Interviewer: The target is a DUF4314 domain-containing protein from Fibrobacter: MEQGKFKVGDRIRIVRMDGEPEYSGREGVIDHVSPAYEPLGILEQLHGTWGGLAVQPERDEIEIIQQGE

The starting antibody Fv, numbered sequentially along each chain, is: VH: EVQLEESGPELVKPGASVKISCKASGYNFTRHDINWLRQKPGQGLEWIGWVVVLSSSYNEKFKDKATLTADTSSSIVYMHLSSLTSDDNAVYFCTRFSQVNYLHYWGEGTLLTVSS VL: DILMTQTPLSLPVSLGDQASISCRSSQSLLDFDGDNQLEWYLQKPGQSPTLLIYKASNRASGVPDRFSGSGSGTDFTLKISRVEAEDLGVYYCFQNLKGPYTFGAGTKLEVK

The two are predicted to dock like this:
């Protein structure tokens, strides 16, 4: 997964997230992108309209459905 | 089961600072935002912000009053409130969204009393 | 910011009455998927709020069918078909479509 590929306004779909099966197939628009948190190996966190869930592209399987402007 | 346990009531003097805690259990702490709400006596609810790991988002109204942090090793979220006045008298709730995107898991509330 | 306006602010009832509470938002609460990001909560004295309705019309698990939510866009209604003593408290509408998330001022349901 390429770091920095995601930006505010992109529409994504959560394809798979280990431990959070209720979110599979959920779509939403990114409204926040966070920097890396090295102690946990988190390179990037995404938040969006899918709910109060931190998506981590390095660990999670996600797709960009529509790039934002 | 998901549980949120807030610290106990706080009685402080004007001008001081306070740190309220919310200990989370029963879920992957690094994945779910913890939201903080304020409820002044006899009044409604106000959203302060959310935090997960190093990520946070704030209501602009509270940006200079509240700082949200997370300690991932202990699964505790902290809310630091600065320059306290009687306007800060309130119950403060931590809460988490469910997987269907509504506030389902709630702390018991922390009563903050600022008195001279 | 999305302003949430509830009416009435106080709703005295007799037990067994129907109750109706209105919530109006300053902006549409429809999301990209066509869902209304509008919720109704009940707070009893000394307690944390509990969810009644999400996405404008869906009852949360364990909520009696005497509670119903309706509306779309900017105008929403919570109805209680037959008020029981356990229903007394303060009702809040809430939007989580756009930050900052905002609540209505509350409607106190009380015995007259």
């Amino acid at each position: 997964m390429e770091q920095g590929k995601f930006k505010v306004g992109d529409r994504i779909r959560i394809v798979r997230m280990d431990g959070e099966p209720e979110y599979s197939g959920r779509e939403g628009v990114i409204d926040h992108v966070s920097p890396a948190y090295e102690p946990l190996g988190i390179l990037e966190q995404l938040h969006g309209t899918w709910g109060g869930l931190a998506v981590q592209p390095e660990r999670d399987e996600i797709e960009i459905i529509q790039q934002g402007e | 089961e998901v549980q949120l346990e807030e610290s106990g009531p706080e009685l402080v003097k004007p001008g001081a600072s306070v740190k309220i805690s919310c200990k989370a259990s029963g879920y992957n702490f690094t994945r779910h935002d913890i939201n903080w709400l304020r409820q002044k006596p006899g009044q409604g609810l106000e959203w302060i912000g959310w935090v997960v790991v190093l990520s946070s988002s704030y209501n602009e109204k509270f940006k200079d009053k509240a700082t949200l942090t997370a300690d991932t090793s202990s699964s505790i979220v902290y809310m630091h409130l600065s320059s306290l006045t009687s306007d800060d008298n309130a119950v403060y709730f931590c809460t988490r969204f469910s997987q269907v995107n509504y506030l389902h898991y709630w702390g018991e509330g922390t009563l903050l009393t600022v008195s001279s | 910011d999305i302003l949430m306006t509830q009416t009435p602010l106080s709703l005295p009832v007799s037990l067994g009455d129907q109750a109706s509470i209105s919530c109006r938002s300053s902006q549409s609460l429809l999301d990209f998927d066509g869902d209304n990001q509008l919720e109704w909560y009940l707070q009893k004295p000394g307690q944390s709020p509990t969810l009644l309705i999400y996405k404008a019309s869906n009852r949360a698990s364990g909520v009696p069918d005497r509670f119903s939510g309706s509306g779309s866009g900017t105008d929403f209604t919570l109805k209680i078909s037959r008020v029981e003593a356990e229903d007394l408290g303060v009702y809040y509408c809430f939007q989580n479509l756009k930050g900052p998330y905002t609540f209505g001022a509350g409607t106190k349901l009380e015995v007259k």

Designer: Every structure and binding outcome here comes from prediction rather than measurement.

Interviewer: Does the heavy-chain p.Thr30Asp variant bind the target more tightly than the parent sequence?

Designer: No, predicted binding is essentially unchanged. In CDR-H1, threonine rests against target Leu40, whereas aspartate only grazes target Gln45, Ala54 and Gln56. Heavy-chain Asn28 gains a hydrogen bond to target Glu20 while some CDR-H2 packing disappears, so the changes may cancel. Thr30 stays.

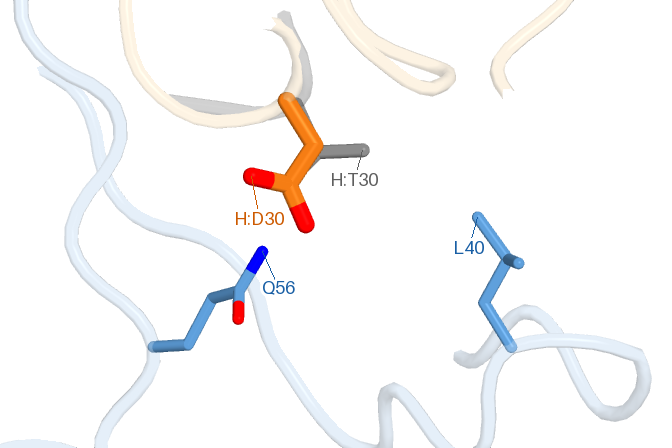
Heavy-chain p.Thr30Asp is shown with target Leu40 and Gln56, the old side chain in gray, the new in orange and target residues in blue. Dashes in these pictures mark polar contacts in a single prediction; the discussion ignores those that don't recur across predictions.

Interviewer: My colleague thinks heavy-chain p.Ser98Tyr binds more poorly than the parent sequence. Is that true?

Designer: Yes, the prediction agrees, so serine stays. Either residue at this CDR-H3 position only brushes target Tyr23. Its loop neighbours gain packing on target Gly51 and Gly52, but heavy-chain Arg31 loses target Met17. These shifts don't clearly explain the decline.

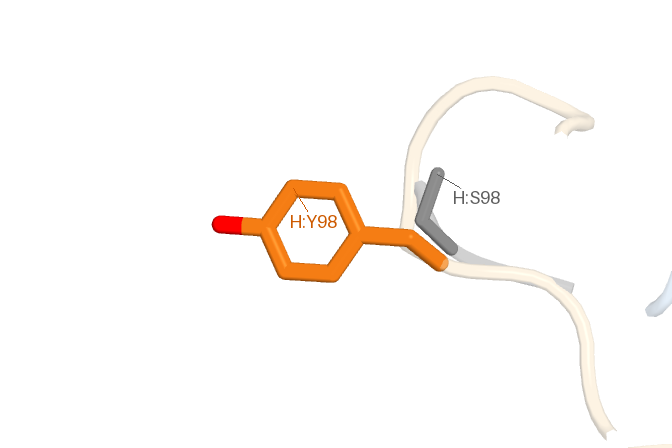
Heavy-chain p.Ser98Tyr is shown with no target residue near enough to draw.

Interviewer: Does heavy-chain p.Asp33Glu reduce the hold on the target?

Designer: No, the predicted hold becomes firmer, and the mutation joins the parent sequence. Both CDR-H1 acids hydrogen-bond to target His47 and pair backbone to backbone with target Gly52. Heavy-chain Ser55 now bonds to and packs against that histidine as heavy-chain Val52 leaves it. Glutamate's extra methylene may allow a better arrangement around the ring.

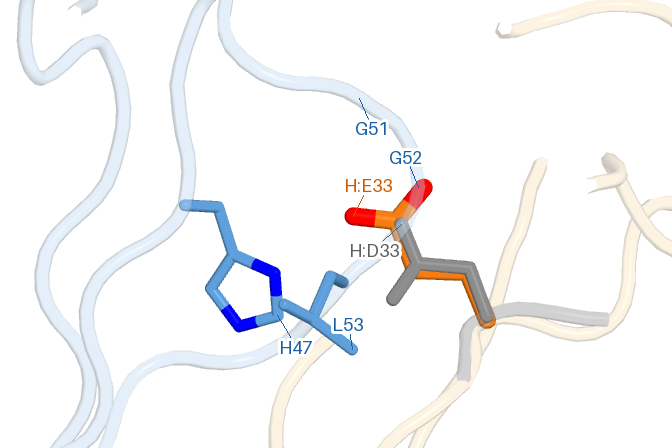
Heavy-chain p.Asp33Glu is shown with target His47, Gly51, Gly52 and Leu53.

Interviewer: Should I prioritize heavy-chain p.Trp50Asn/p.Val53Ala/p.Ser55Tyr?

Designer: No, set it aside; predicted binding falls. In CDR-H2, shrinking Trp50 removes packing on target His32 and His47, and shrinking Val53 gives up target Tyr37. The new Tyr55 makes packing contacts but lacks serine's hydrogen bonds to target Ser34, Gln45 and His47. Any of these losses could matter.

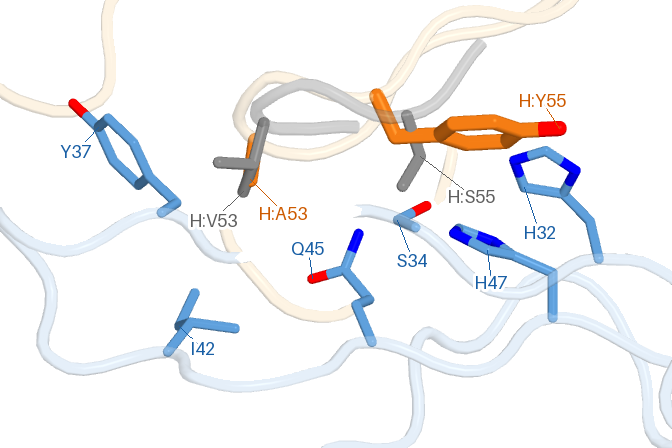
Heavy-chain p.Val53Ala/p.Ser55Tyr is shown with target His32, Ser34, Tyr37, Ile42, Gln45 and His47.

Interviewer: Does heavy-chain p.Ser57Val with light-chain p.Phe32Leu favor or disfavor binding?

Designer: It does neither in the model, and neither mutation is kept. Valine gives CDR-H2 a new contact with target His32, and leucine in CDR-L1 settles against target Arg11, which phenylalanine only skims. Extra contact need not bring a benefit.

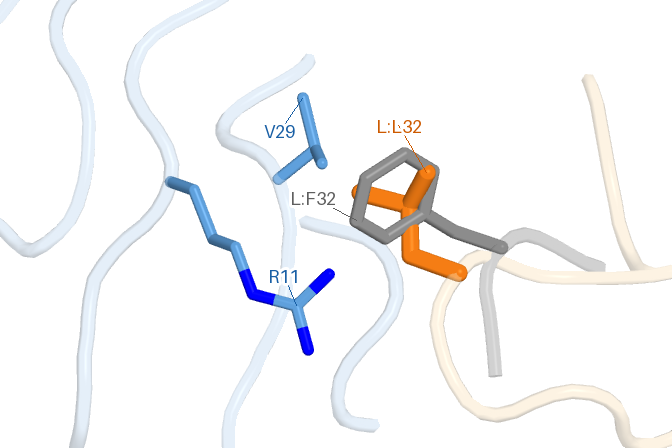
Light-chain p.Phe32Leu is shown with target Arg11 and Val29.

Interviewer: Is light-chain p.Asp33Asn an improvement over the parent sequence?

Designer: No, it is predicted to be on par, so the parent sequence stands. Neutralizing this CDR-L1 aspartate removes a salt bridge to target Arg11, but also takes a negative charge away from target Glu27. Lost attraction and relieved repulsion plausibly balance.

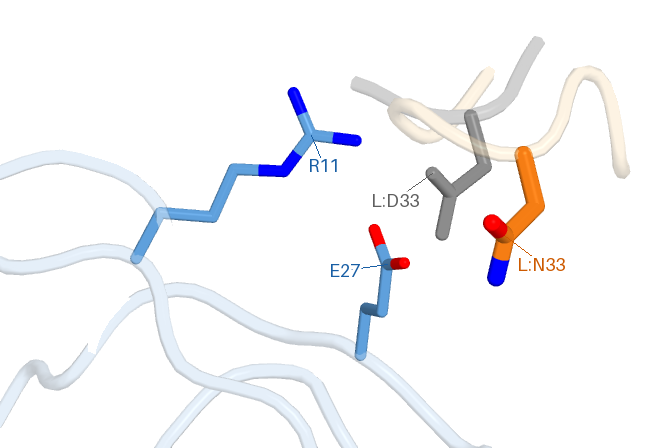
Light-chain p.Asp33Asn is shown with target Arg11 and Glu27.

Interviewer: Does heavy-chain p.Leu54Asn/p.Gln99Pro/p.Asn101Thr bind more tightly?

Designer: Yes, it is predicted to, and it becomes the parent sequence. In CDR-H2, Asn54 keeps leucine's packing on target Tyr37 while adding hydrogen bonds to target Gln45 and the Ala36 backbone, which a hydrocarbon side chain cannot offer.

CDR-H3 rearranges. Gln99 lies against target Glu22 and Tyr23 and bonds through its backbone to target Arg26; proline instead meets target Gly51. Position 101 trades a bond to the target Trp50 backbone for packing on Glu22, and heavy-chain Val100 now covers target Glu22 and Tyr23. No single mutation can take the credit.

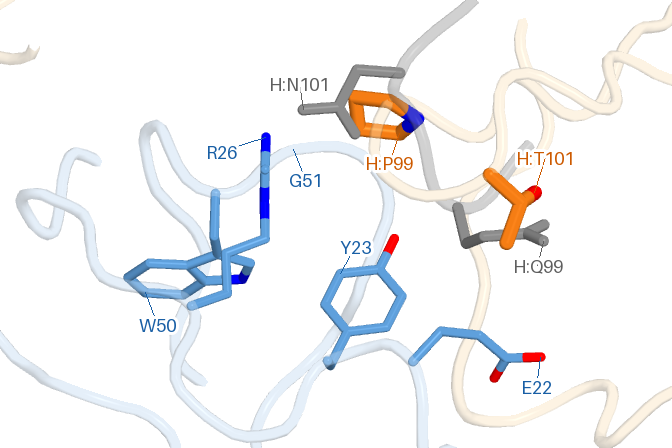
Heavy-chain p.Gln99Pro/p.Asn101Thr is shown with target Glu22, Tyr23, Arg26, Trp50 and Gly51, the old binder overlaid on the new pose.

Interviewer: My colleague expects light-chain p.Phe32Tyr to weaken binding. Does it?

Designer: No, computed binding is comparable. Both rings lean on target Arg11, and the added hydroxyl finds no steady hydrogen-bond partner on the target. Phenylalanine remains.

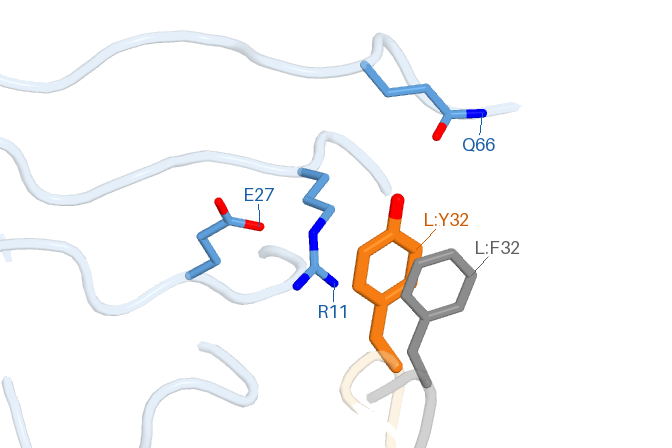
Light-chain p.Phe32Tyr is shown with target Arg11, Glu27 and Gln66.

Interviewer: Does heavy-chain p.Phe97Asn with light-chain p.Asp33Asn loosen the hold?

Designer: No, the modelled hold is firmer, and both mutations are carried forward. In CDR-H3, Phe97 has no lasting target contact, whereas the smaller, polar asparagine hydrogen-bonds to target Tyr23 and the Gly51 backbone and packs against Gly52. Heavy-chain Pro99 leaves target Gly51, takes over target Glu22 and Tyr23 from heavy-chain Val100, and bonds through its backbone to target Arg26.

The light-chain mutation again removes the salt bridge to target Arg11. It makes little difference alone in an earlier parent sequence, which hints at Asn97 as the cause without isolating it.

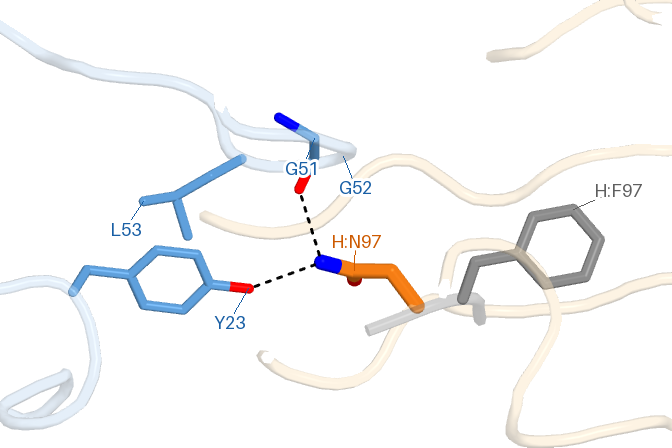
Heavy-chain p.Phe97Asn is shown with target Tyr23, Gly51, Gly52 and Leu53.

Interviewer: Should I prioritize heavy-chain p.His32Tyr/p.Ser57Val with light-chain p.Phe32Leu?

Designer: No, pass over it; binding is expected to fall. In CDR-H1, tyrosine keeps histidine's contacts with target Glu20 and Leu53. Heavy-chain Val57 reaches target His32, while light-chain Leu32 keeps target Arg11 but loses Gly28 and Val29. Elsewhere, heavy-chain Arg31 and Asn97 lose hydrogen bonds to target Gln56 and Gly51 respectively, and heavy-chain Val52 leaves target Ala54. This variant alone cannot assign the blame.

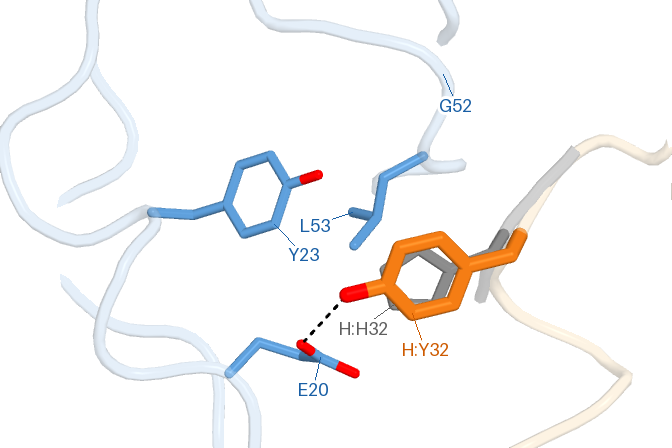
Heavy-chain p.His32Tyr is shown with target Glu20, Tyr23, Gly52 and Leu53.

Interviewer: Comment on whether heavy-chain p.His32Tyr/p.Ser56Ala/p.Ser98Asn favors binding.

Designer: It strongly disfavors predicted binding and is dropped. Here Tyr32 keeps target Leu53 but loses both the hydrogen bond and the packing with target Glu20. Position 56 in CDR-H2 and position 98 in CDR-H3 hardly reach the target before or after. The bond to target Gln56 and the packing on target Ala54 go again. A disturbed CDR-H1 is a plausible contributor.

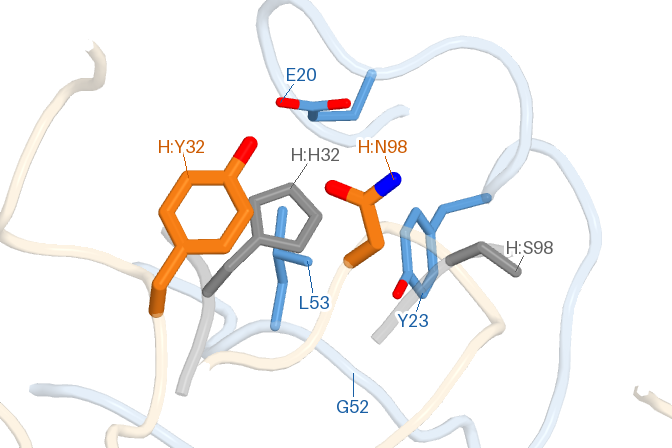
Heavy-chain p.His32Tyr/p.Ser98Asn is shown with target Glu20, Tyr23, Gly52 and Leu53.

Interviewer: Is heavy-chain p.Ser98Asn with light-chain p.Gly99Tyr an improvement?

Designer: No, it is on par in the prediction and isn't adopted. Asparagine, like serine, just grazes target Tyr23. In CDR-L3, where glycine has no steady contact, tyrosine packs against and hydrogen-bonds to target Asp31. The contacts don't explain why that earns nothing.

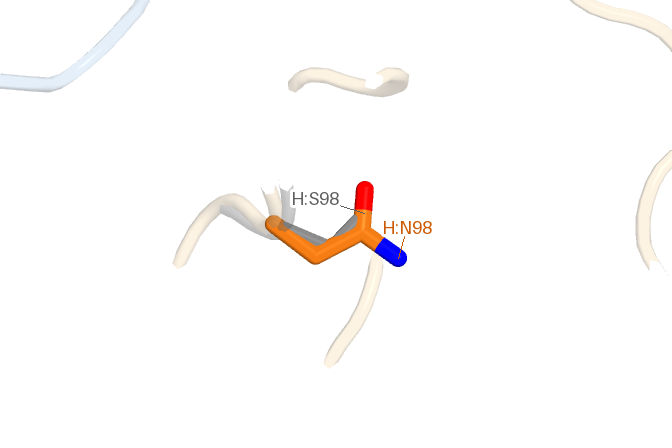
Heavy-chain p.Ser98Asn is shown with no target residue within drawing range.

Interviewer: Does heavy-chain p.Val52Leu bind more tightly than the parent sequence?

Designer: No, computed binding is essentially unchanged, so valine stays. The longer CDR-H2 side chain reaches target His47 as well as Ala54, and heavy-chain Glu33 also packs against that histidine. However, heavy-chain Ser55 and Arg31 lose their hydrogen bonds to target His47 and Gln56 respectively, perhaps offsetting the added packing.

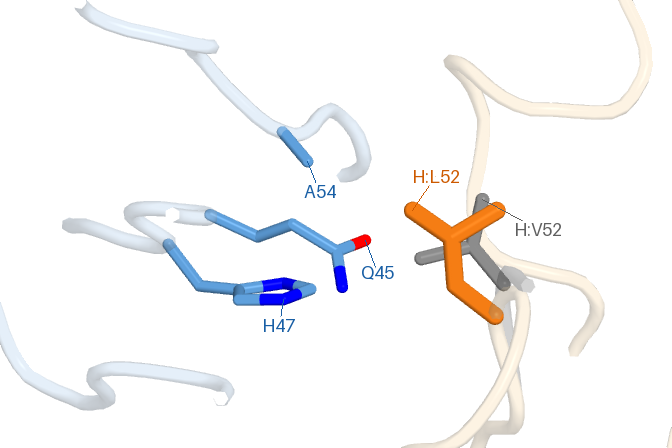
Heavy-chain p.Val52Leu is shown with target Gln45, His47 and Ala54.

Interviewer: Is light-chain p.Phe32Leu/p.Gly99Tyr a poorer binder, as my colleague suspects?

Designer: No, predicted binding is comparable, and the parent sequence stands. Phenylalanine's broad ring covers target Arg11, Gly28 and Val29, a patch that leucine scarcely reaches. Tyrosine again engages target Asp31. Both light-chain positions appear tolerant of change.

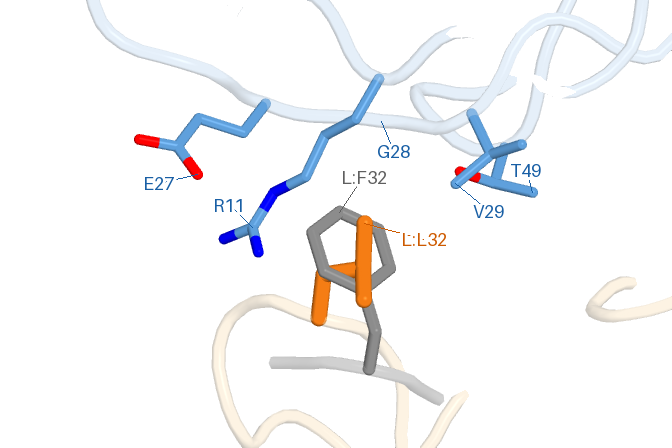
Light-chain p.Phe32Leu is shown with target Arg11, Glu27, Gly28, Val29 and Thr49.

Interviewer: Does heavy-chain p.Asn97Tyr reduce the hold?

Designer: Yes, the predicted hold is reduced, so asparagine stays. Tyrosine loses the hydrogen bonds to target Tyr23 and Gly51 and only skims Gly52. Contacts elsewhere shift too, with gains at target Leu40, His47 and Leu53 and losses at Glu22, Ala54 and Gln56. This single mutation suggests that a compact amide suits the target's glycine loop better than a bulky ring, even one with a hydroxyl.

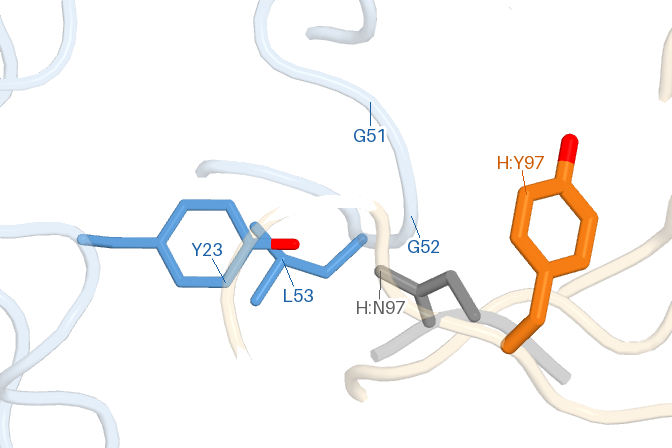
Heavy-chain p.Asn97Tyr is shown with target Tyr23, Gly51, Gly52 and Leu53.

Interviewer: Should heavy-chain p.His32Tyr/p.Val52Leu be a priority?

Designer: No, leave it out; modelled binding falls. Tyr32 keeps target Glu20 and Leu53 and even adds Tyr23. Leu52 again reaches target His47, with the same hydrogen bonds lost as when it comes alone. Since leucine alone is tolerated, tyrosine is the likely liability, though its own contacts don't show why.

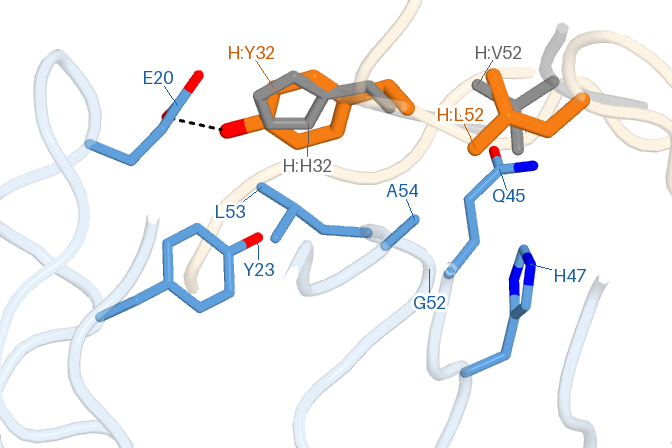
Heavy-chain p.His32Tyr/p.Val52Leu is shown with target Glu20, Tyr23, His47, Leu53 and Ala54.

Interviewer: Does heavy-chain p.Ser98Asn with light-chain p.Phe32Tyr favor or disfavor binding?

Designer: Neither, by prediction, so the parent sequence is unchanged. Heavy-chain Asn98 gains a bond from its backbone to target Tyr23. Light-chain Tyr32 preserves the ring's packing and adds hydrogen bonds to target Thr49 and the backbones of Glu27 and Gly28. These bonds may only repay the cost of separating polar groups from water.

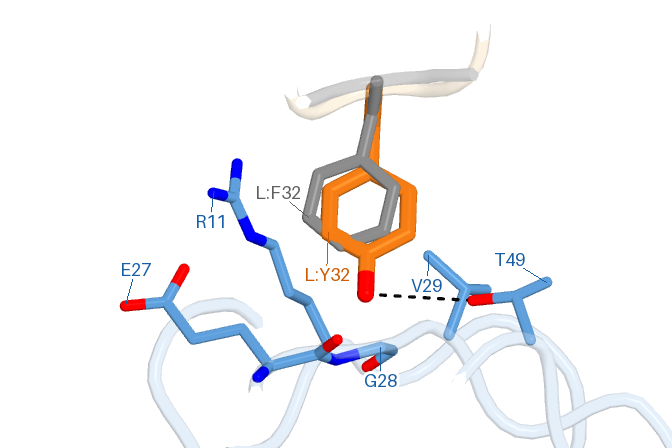
Light-chain p.Phe32Tyr is shown with target Arg11, Glu27, Gly28, Val29 and Thr49.

Interviewer: Is heavy-chain p.His32Tyr/p.Ser98Asn with light-chain p.Gly99Tyr an improvement?

Designer: No, it is predicted to be a large step backward and isn't kept. Heavy-chain Tyr32 retains target Glu20 and Leu53, heavy-chain Asn98 still just brushes target Tyr23, and light-chain Tyr99 touches target Asp31. Heavy-chain Arg31 loses its bond to target Gln56, and heavy-chain Val52 leaves target Ala54. The same variant without p.His32Tyr is on par, which implicates that mutation, although the contacts don't account for so large a fall.

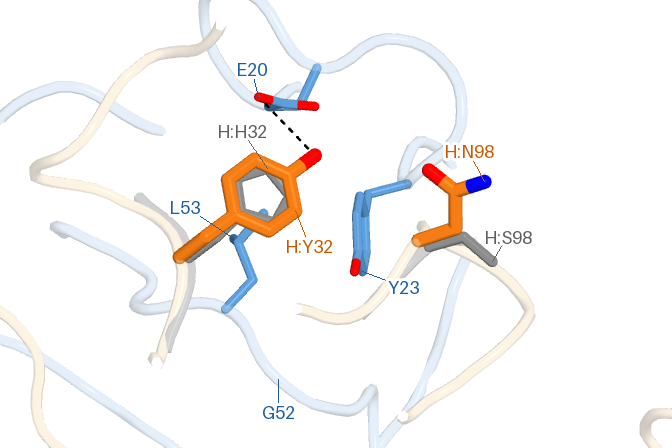
Heavy-chain p.His32Tyr/p.Ser98Asn is shown beside target Glu20, Tyr23, Gly52 and Leu53.

Interviewer: Which design is best overall?

Designer: The one carrying heavy-chain p.Asp33Glu/p.Leu54Asn/p.Phe97Asn/p.Gln99Pro/p.Asn101Thr and light-chain p.Asp33Asn. It is predicted to bind far better than the start, with a confidently modelled interface. Its sequence is: VH: EVQLEESGPELVKPGASVKISCKASGYNFTRHEINWLRQKPGQGLEWIGWVVVNSSSYNEKFKDKATLTADTSSSIVYMHLSSLTSDDNAVYFCTRNSPVTYLHYWGEGTLLTVSS VL: DILMTQTPLSLPVSLGDQASISCRSSQSLLDFNGDNQLEWYLQKPGQSPTLLIYKASNRASGVPDRFSGSGSGTDFTLKISRVEAEDLGVYYCFQNLKGPYTFGAGTKLEVK

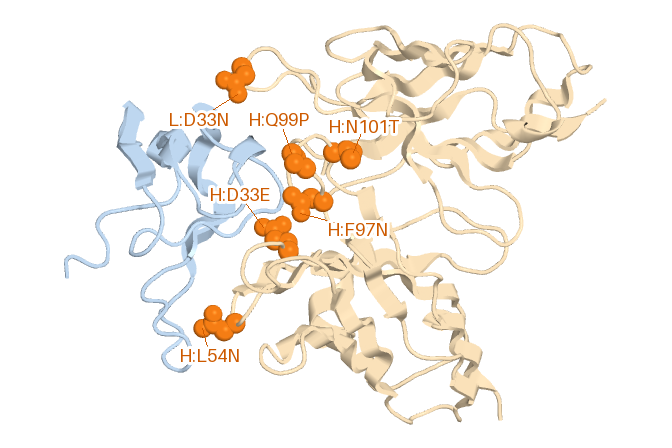
The final complex is shown with the target in pale blue, the binder in pale orange and side chains that differ from the start as orange spheres.

Interviewer: What does this target want from a binder?

Designer: The predictions favor an interface carried by the heavy chain and centered on the target loop from Gly51 to Gln56. In CDR-H1, that means a long, positive Arg31 pairing with target Asp60, His32 bonding to target Glu20, and glutamate rather than aspartate at 33, facing target His47. In CDR-H3, they favor a small amide at 97 for target Tyr23 and Gly51. Heavy-chain Asn54, Pro99 and Thr101 are supported as a group, as is keeping aromatic Trp50, hydrophobic Val53 and small, hydrogen-bonding Ser55 in CDR-H2.

They argue against tyrosine at heavy-chain 97 or 98, and at heavy-chain 32, where every variant carrying it fares worse. Light-chain 32, 33 and 99 and heavy-chain 52 and 57 tolerate the substitutions tried, but extra contacts there bring no predicted gain.